Researcher: The target is a TH1 domain-containing protein from Adineta ricciae, possibly just one domain of it.

Its sequence: MLFSTLAIKLHSRIKMDERAIVLTDKYLYKLDPRKNFHMKKTGISINDITGLSVTSGKEQLIAVHLVSNNDLVFYMHTKLDRVGEFVGLIAKLKRKSSNFTVDVQRYVSAQIDKHNHIINIISGGVDKVEFRKGSNKNISLLLPNSD

The starting minibinder: EESIERALDALDENIEKIIEENGEGLTIEEFEEEMRELLKEYGFSDEETEKVMKIVEKIKKKVKRIFGDDFTPETARAFLIMLRFNANKYEKKQ

Co-folded model of the target and the binder:
């Protein structure tokens, strides 16, 4: 096990729930912490990862791009720097791959339910982290004030 | 400050240039030297540059432990992501 963290995962219906993200040298797992982290599902092969998209701020929002075009979107809600560690470990594992890129923008683009969505960060106006549907298939990640 | 964010933006935009001019596999110390030269080239003062390099010193050991000492464009981007996170952390404590 190279890396593990809790994160909030965005699902296809603008739903979110907590998952454990576990990285090995061959697989990426997303596990339900309420089910004893049981491996009822096969991992996603590192070979299927084509890229990572990360926001340029402190928000720790990340998309994992997959060959299936069914991307994984996580918000790492820890106060520790977990996204940079995750990106660095995958970049190291993909060192010799010609089909792997890391993109850093103020937003994240991801394929969700066969459609491209832009996920923007909005600070304030909420007490708890949430994803909301925006206009034109945009999604907003609303963060509580960071003071 | 915003000067650190501008510095990190300039570095992020030029990662491929840094790696191509020196070849892949730069050590973190070699990448630090390239960072200093690029910031000078882009008009950042010595004071502004040293603010960035102080953050580098705080995370450098962790970076080496987690993903090593040989940079590609992608591991360099991971390094800059870590710098951005730690820079924001310091600005709020001042």
């Amino acid at each position: 096990m190279l890396f593990s963290t809790l994160a909030i995962k965005l699902h296809s219906r603008i739903k979110m729930d907590e998952r454990a993200i576990v990285l090995t040298d061959k697989y990426l797992y997303k596990l339900d912490p309420r089910k004893n982290f049981h491996m009822k599902k096969t991992g996603i092969s590192i070979n299927d990862i084509t890229g990572l998209s990360v926001t340029s701020g402190k928000e720790q929002l990340i998309a994992v791009h997959l060959v299936s075009n069914n991307d994984l979107v996580f918000y790492m809600h820890t106060k520790l720097d977990r996204v940079g560690e995750f990106v660095g470990l995958i970049a190291k594992l993909k060192r010799k791959s010609s089909n792997f890129t890391v993109d850093v923008q103020r937003y994240v683009s991801a394929q969700i339910d066969k459609h491209n969505h832009i996920i923007n960060i909005i600070s304030g106006g909420v007490d708890k982290v949430e994803f909301r549907k925006g206009s034109n298939k945009n999604i907003s990640l609303l963060l509580p004030n960071s003071d | 400050e915003e000067s650190i964010e501008r510095a990190l933006d300039a570095l992020d935009e030029n990662i491929e240039k840094i790696i191509e001019e020196n070849g892949e596999g730069l050590t973190i110390e070699e990448f630090e030297e390239e960072m200093r030269e690029l910031l000078k080239e882009y008009g950042f003062s010595d004071e502004e540059t040293e603010k960035v390099m102080k953050i580098v010193e705080k995370i450098k050991k962790k970076v080496k432990r987690i993903f090593g000492d040989d940079f590609t464009p992608e591991t360099a981007r991971a390094f800059l992501i870590m710098l951005r996170f730690n820079a924001n952390k310091y600005e709020k404590k001042q």

Where is the site?

Modeller: It spans a target helix and neighbouring strands and loops, facing the binder's third and fourth helices. Every structure here, and every gain, loss or tie, is computed rather than measured.

Researcher: What comes of giving the binder tyrosine in place of both Asp70 and Thr72, alanine in place of Arg77 and aspartate in place of Lys92?

Modeller: Predicted affinity is far lower. The original residues meet target Arg95, Val102, Lys58 and Ser146. This design cannot be placed reliably, so contacts cannot explain the loss.

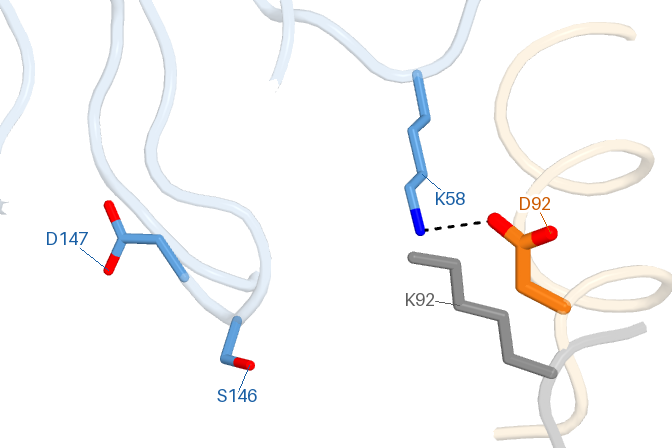
Aspartate (new, orange) in place of Lys92 (old, gray), with target Lys58 and Ser146 (blue). These views use one predicted model apiece and draw its polar contacts as dashes; the text goes by what most predictions agree on, which may be fewer bonds.

Researcher: And asparagine in place of Phe85, lysine in place of Asn86 and tryptophan in place of Lys92?

Modeller: That design is predicted to bind more weakly. Phe85 lies against target Lys58, Gln60, Leu80 and Asp81, while the smaller asparagine keeps only Asp81. Lost packing may contribute.

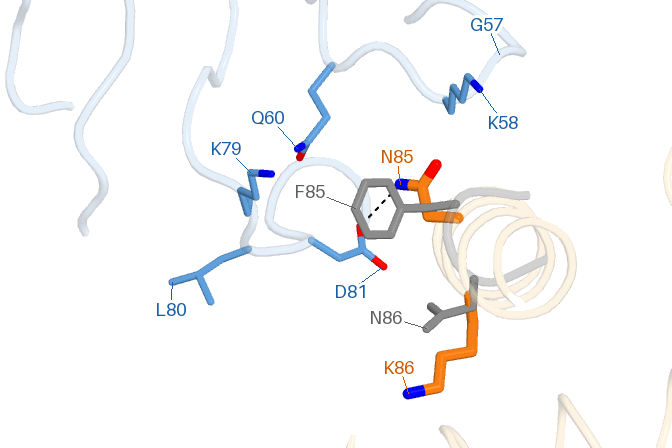
Asparagine in place of Phe85 and lysine in place of Asn86, with target Lys58 and Asp81.

Researcher: What about serine in place of Asp9, aspartate in place of Thr72, phenylalanine in place of Arg77 and leucine in place of Asn86?

Modeller: Much weaker binding is predicted. Thr72 and Arg77 originally rest on target Arg95 and Val102, but no dependable arrangement emerges to show what replaces those contacts.

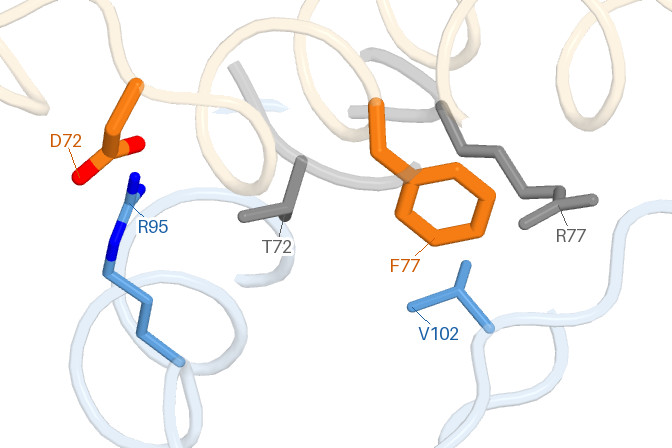
Phenylalanine in place of Arg77 and aspartate in place of Thr72, overlaid on the earlier pose with target Arg95 and Val102.

Researcher: Tyrosine in place of Arg77, phenylalanine in place of Ile81 and leucine in place of Met82?

Modeller: Predicted affinity falls steeply. Ile81 sits among target Val54, Gly84, Val87 and Val104. A ring may crowd that hydrophobic patch, though the new placement is too uncertain to tell.

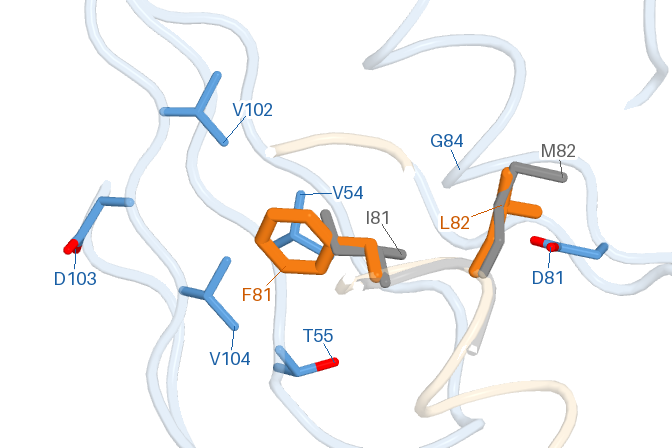
Phenylalanine in place of Ile81 and leucine in place of Met82, overlaid on the earlier pose with target Val54, Gly84 and Val104.

Researcher: Valine in place of Leu26, leucine in place of Phe67, glutamate in place of Thr75 and histidine in place of Asn88?

Modeller: This is predicted to bind more tightly and becomes the running best. Glu75 keeps threonine's contact with target Ala91 and adds salt bridges to target Lys92 and Arg95. Leu67 still covers target Gly88 and makes a backbone hydrogen bond to target Lys92. Charge pairing plausibly helps, but no mutation is isolated.

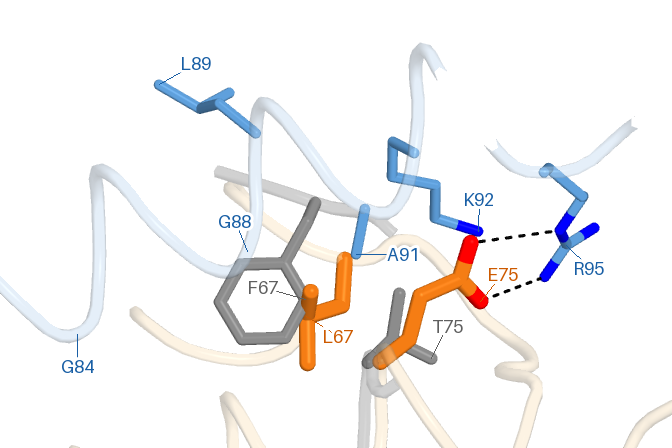
Glutamate in place of Thr75 and leucine in place of Phe67, with target Gly88, Lys92 and Arg95.

Researcher: From there, lysine in place of Phe85 and glutamate in place of Lys92?

Modeller: Predicted affinity is higher, and both carry forward. Where phenylalanine only packed, Lys85 hydrogen-bonds to the target backbone at Thr55, Gly57 and Glu59; an ammonium group suits backbone carbonyls. Glu92 has no lasting contact but removes a positive charge near target Lys58. Either could help.

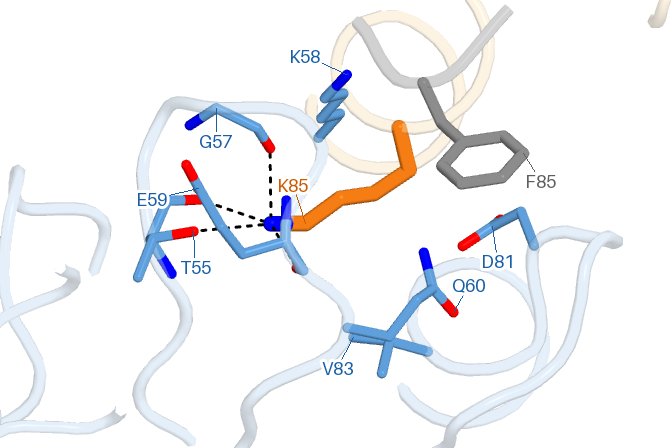
Lysine in place of Phe85, with target Thr55, Gly57 and Glu59.

Researcher: Threonine in place of Ile66, with serine in place of both Asp70 and Asn86?

Modeller: Predicted binding is weaker than for the running best. Thr66 loses isoleucine's contact with target Gly88, Ser70 trades a salt bridge to target Arg95 for a backbone hydrogen bond, and Ser86 drops the hydrogen bond to target Asp81.

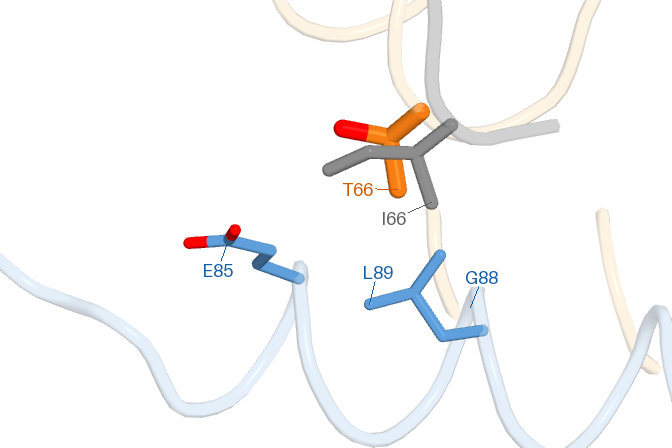
Threonine in place of Ile66, with target Glu85, Gly88 and Leu89.

Researcher: How about arginine in place of Lys62 and glutamine in place of Glu74?

Modeller: Predicted affinity is essentially unchanged, so neither is kept. Arg62 loses the salt bridge to target Glu85. Gln74 retains the hydrogen bond to target Val102's backbone, which apparently needs no charge.

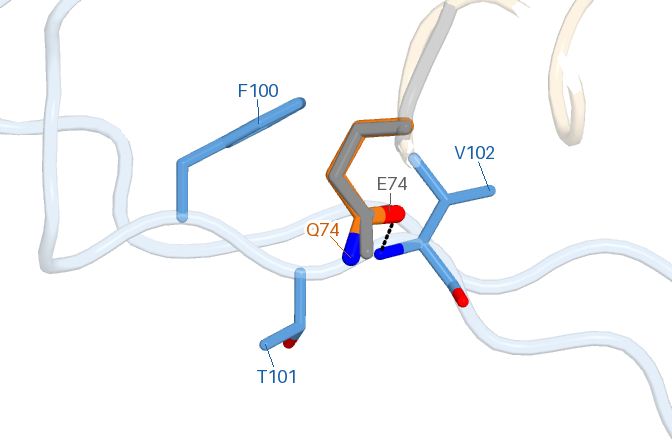
Glutamine in place of Glu74, with target Thr101 and Val102.

Researcher: Arginine in place of Lys85 and tyrosine in place of Asn86?

Modeller: It is predicted to bind about as tightly, and the running best stands. Arg85 keeps the backbone bonds to target Thr55 and Glu59 and pairs with target Asp81, which Tyr86 no longer holds. Gains and losses may cancel.

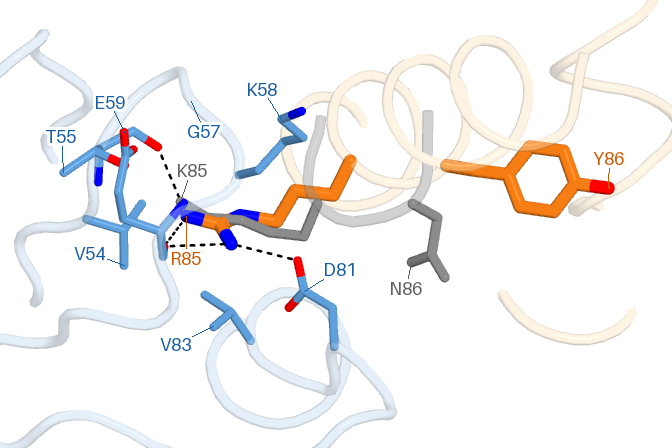
Arginine in place of Lys85 and tyrosine in place of Asn86, with target Thr55, Glu59 and Asp81.

Researcher: Alanine in place of Leu67 and histidine in place of Phe71?

Modeller: Modelled affinity is much lower. Alanine gives up leucine's contact with target Gly88, perhaps leaving a gap over a residue with no side chain. Phe71 only grazes the target, so histidine might instead disturb the binder's own packing.

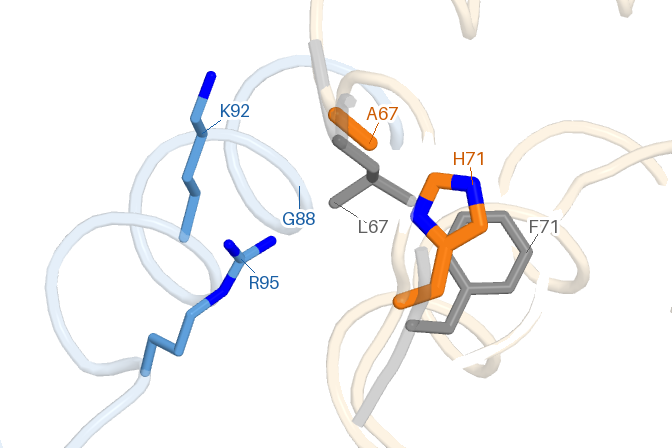
Alanine in place of Leu67 and histidine in place of Phe71, with target Gly88, Lys92 and Arg95.

Researcher: Tryptophan in place of both Asp70 and Ile81, plus arginine in place of Asn86?

Modeller: The prediction is far weaker binding. The replaced residues engage target Arg95, Val54, Val104 and Asp81, and the new complex is unresolved. Bulk at binder position 81 is again a suspect.

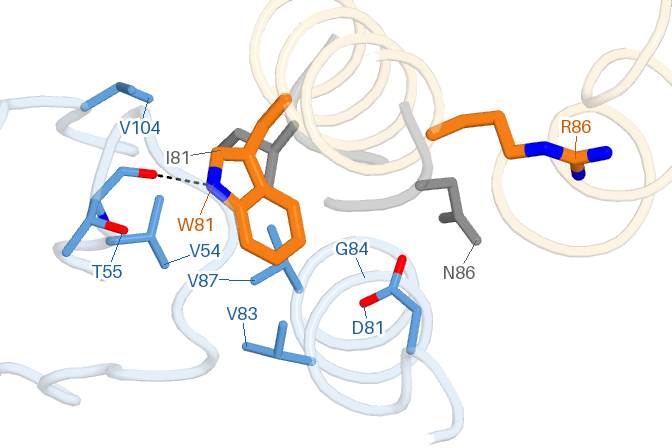
Tryptophan in place of Ile81 and arginine in place of Asn86, with target Val54, Asp81 and Val104.

Researcher: Arginine in place of Lys62, valine in place of Glu75, histidine in place of Arg77 and phenylalanine in place of His88?

Modeller: Predicted affinity drops sharply. Valine cannot keep glutamate's salt bridge to target Arg95, and Arg62 loses the one to target Glu85. His77 gains a bond to target Val102's backbone, but binder Glu74 loses its own.

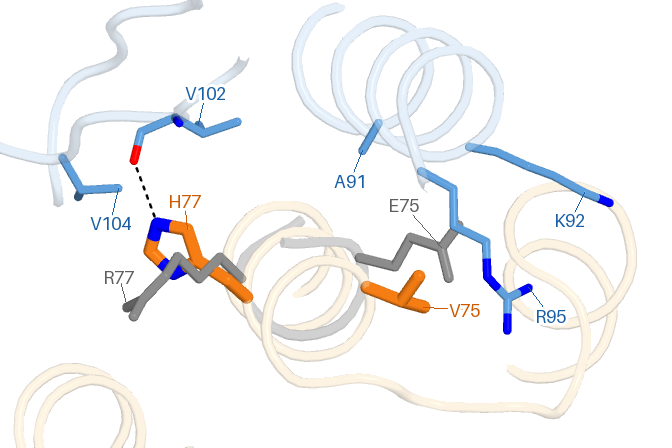
Valine in place of Glu75 and histidine in place of Arg77, with target Arg95 and Val102.

Researcher: Lysine in place of Arg77 and tryptophan in place of Met82?

Modeller: This is predicted to bind much more weakly. Lys77 gains a backbone bond with target Val102, and Trp82 reaches target Glu85 as well as Gly84, which doesn't explain the loss. Binder Ile66, Glu75 and Arg84 each lose packing, so the large ring may shift the interface.

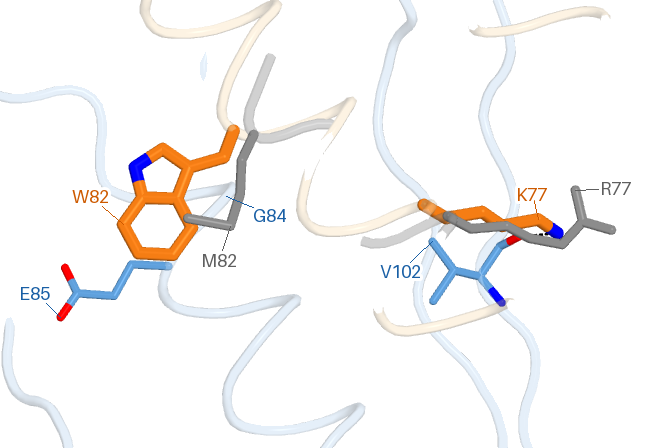
Tryptophan in place of Met82 and lysine in place of Arg77, with target Gly84, Glu85 and Val102.

Researcher: Serine in place of Glu5, phenylalanine in place of Glu74, lysine in place of Arg84 and arginine in place of Asn86?

Modeller: Far lower affinity is predicted. Phe74 leans on target Arg95 and Phe100, its ring unable to hydrogen-bond to target Val102. Lys84 only brushes target Ser56 and Val104, where arginine packed, and Arg86 loses target Asp81.

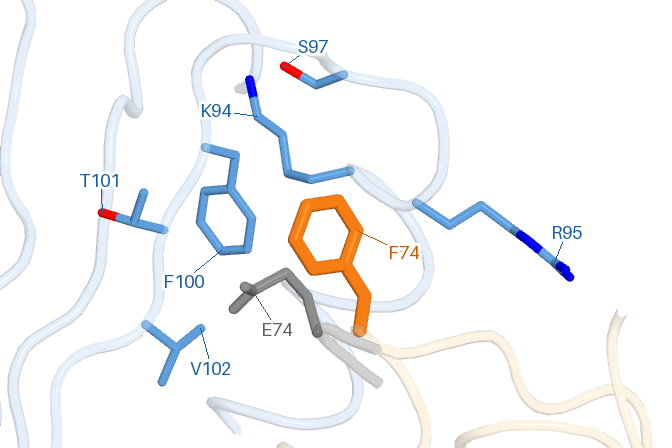
Phenylalanine in place of Glu74, with target Arg95, Phe100 and Val102.

Researcher: Lysine in place of Arg65, leucine in place of Ile66, asparagine in place of Glu74 and alanine in place of Glu75?

Modeller: Computed binding is much weaker. Ala75 abandons target Ala91 and Arg95, and the shorter Asn74 bonds to the target backbone at Lys94 instead of Val102. Both reach and charge may matter.

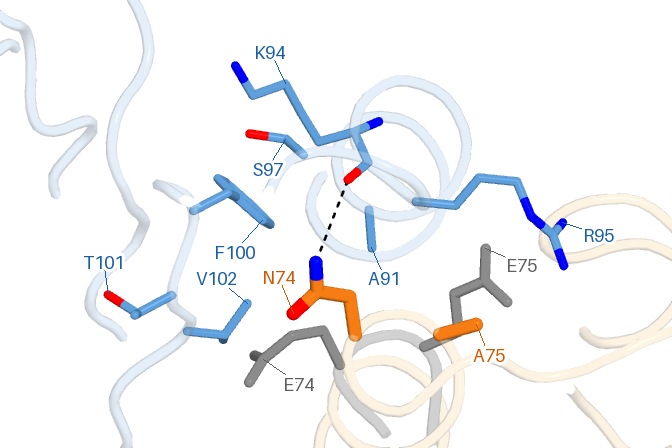
Asparagine in place of Glu74 and alanine in place of Glu75, with target Lys94, Arg95 and Val102.

Researcher: Glutamate in place of Asp70, glutamine in place of Glu74 and valine in place of Ile81?

Modeller: Tighter binding is predicted, making this the running best. Val81 keeps target Val54 and exchanges Val104 for Val87. Gln74 preserves glutamate's contacts, while Glu70 loses the salt bridge to target Arg95. Valine may fit the patch more comfortably, though its effect is not separated from the others.

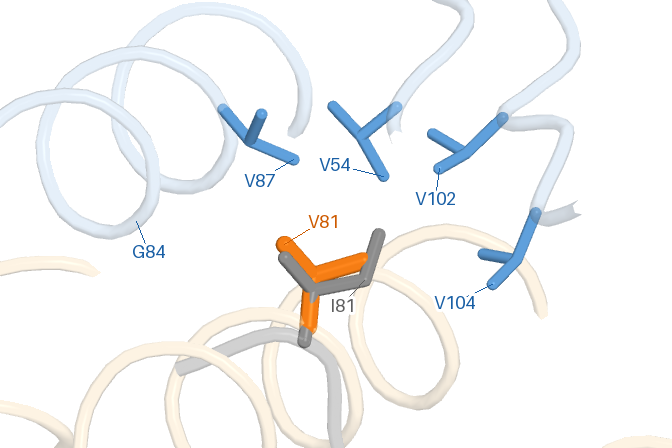
Valine in place of Ile81, with target Val54, Val87 and Val104.

Researcher: Glutamine in place of Glu5, asparagine in place of Gln74 and aspartate in place of Glu75?

Modeller: Predicted affinity is lower. Gln5 loses bonds to target Ser56 and Arg106, and Asn74 switches from target Val102 to Phe100. Asp75 still pairs with target Arg95 but misses target Lys92 and Ala91, suggesting that length matters alongside charge.

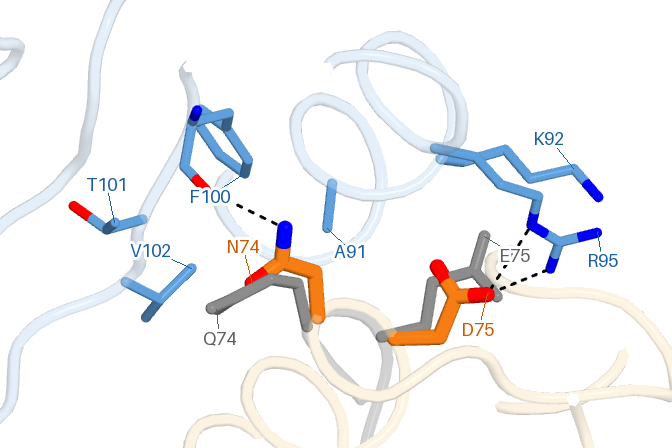
Asparagine in place of Gln74 and aspartate in place of Glu75, with target Arg95, Phe100 and Val102.

Researcher: Which design is best overall?

Modeller: The one that adds Glu70, Gln74 and Val81 to the earlier Val26, Leu67, Glu75, His88, Lys85 and Glu92. It is predicted to bind far more tightly than the start, with a confidently modelled interface.

Its sequence: EESIERALDALDENIEKIIEENGEGVTIEEFEEEMRELLKEYGFSDEETEKVMKIVEKIKKKVKRILGDEFTPQEARAFLVMLRKNAHKYEEKQ

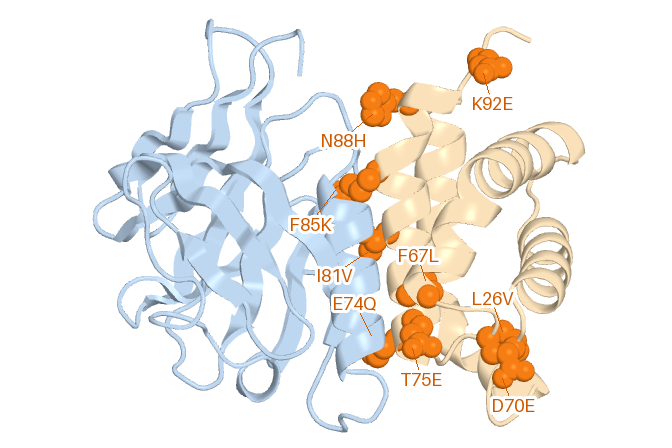
The final complex, with the target pale blue, the binder pale orange and mutated side chains as orange spheres.

Researcher: What does this target want from a binder?

Modeller: The predictions favor compact hydrophobic residues, Ala78 and Val81, against the target's valines, with Ile66, Leu67 and Met82 covering its helix. Around them they favor long polar side chains: glutamate at 75 for target Lys92 and Arg95, glutamine or glutamate at 74 for target Val102's backbone, and lysine, or perhaps arginine, at 85 for the target backbone from Thr55 to Glu59. They argue against aromatic rings at binder positions 81 and 82, shortening 74 or 75, and alanine at 67, though each of those comes bundled with other mutations.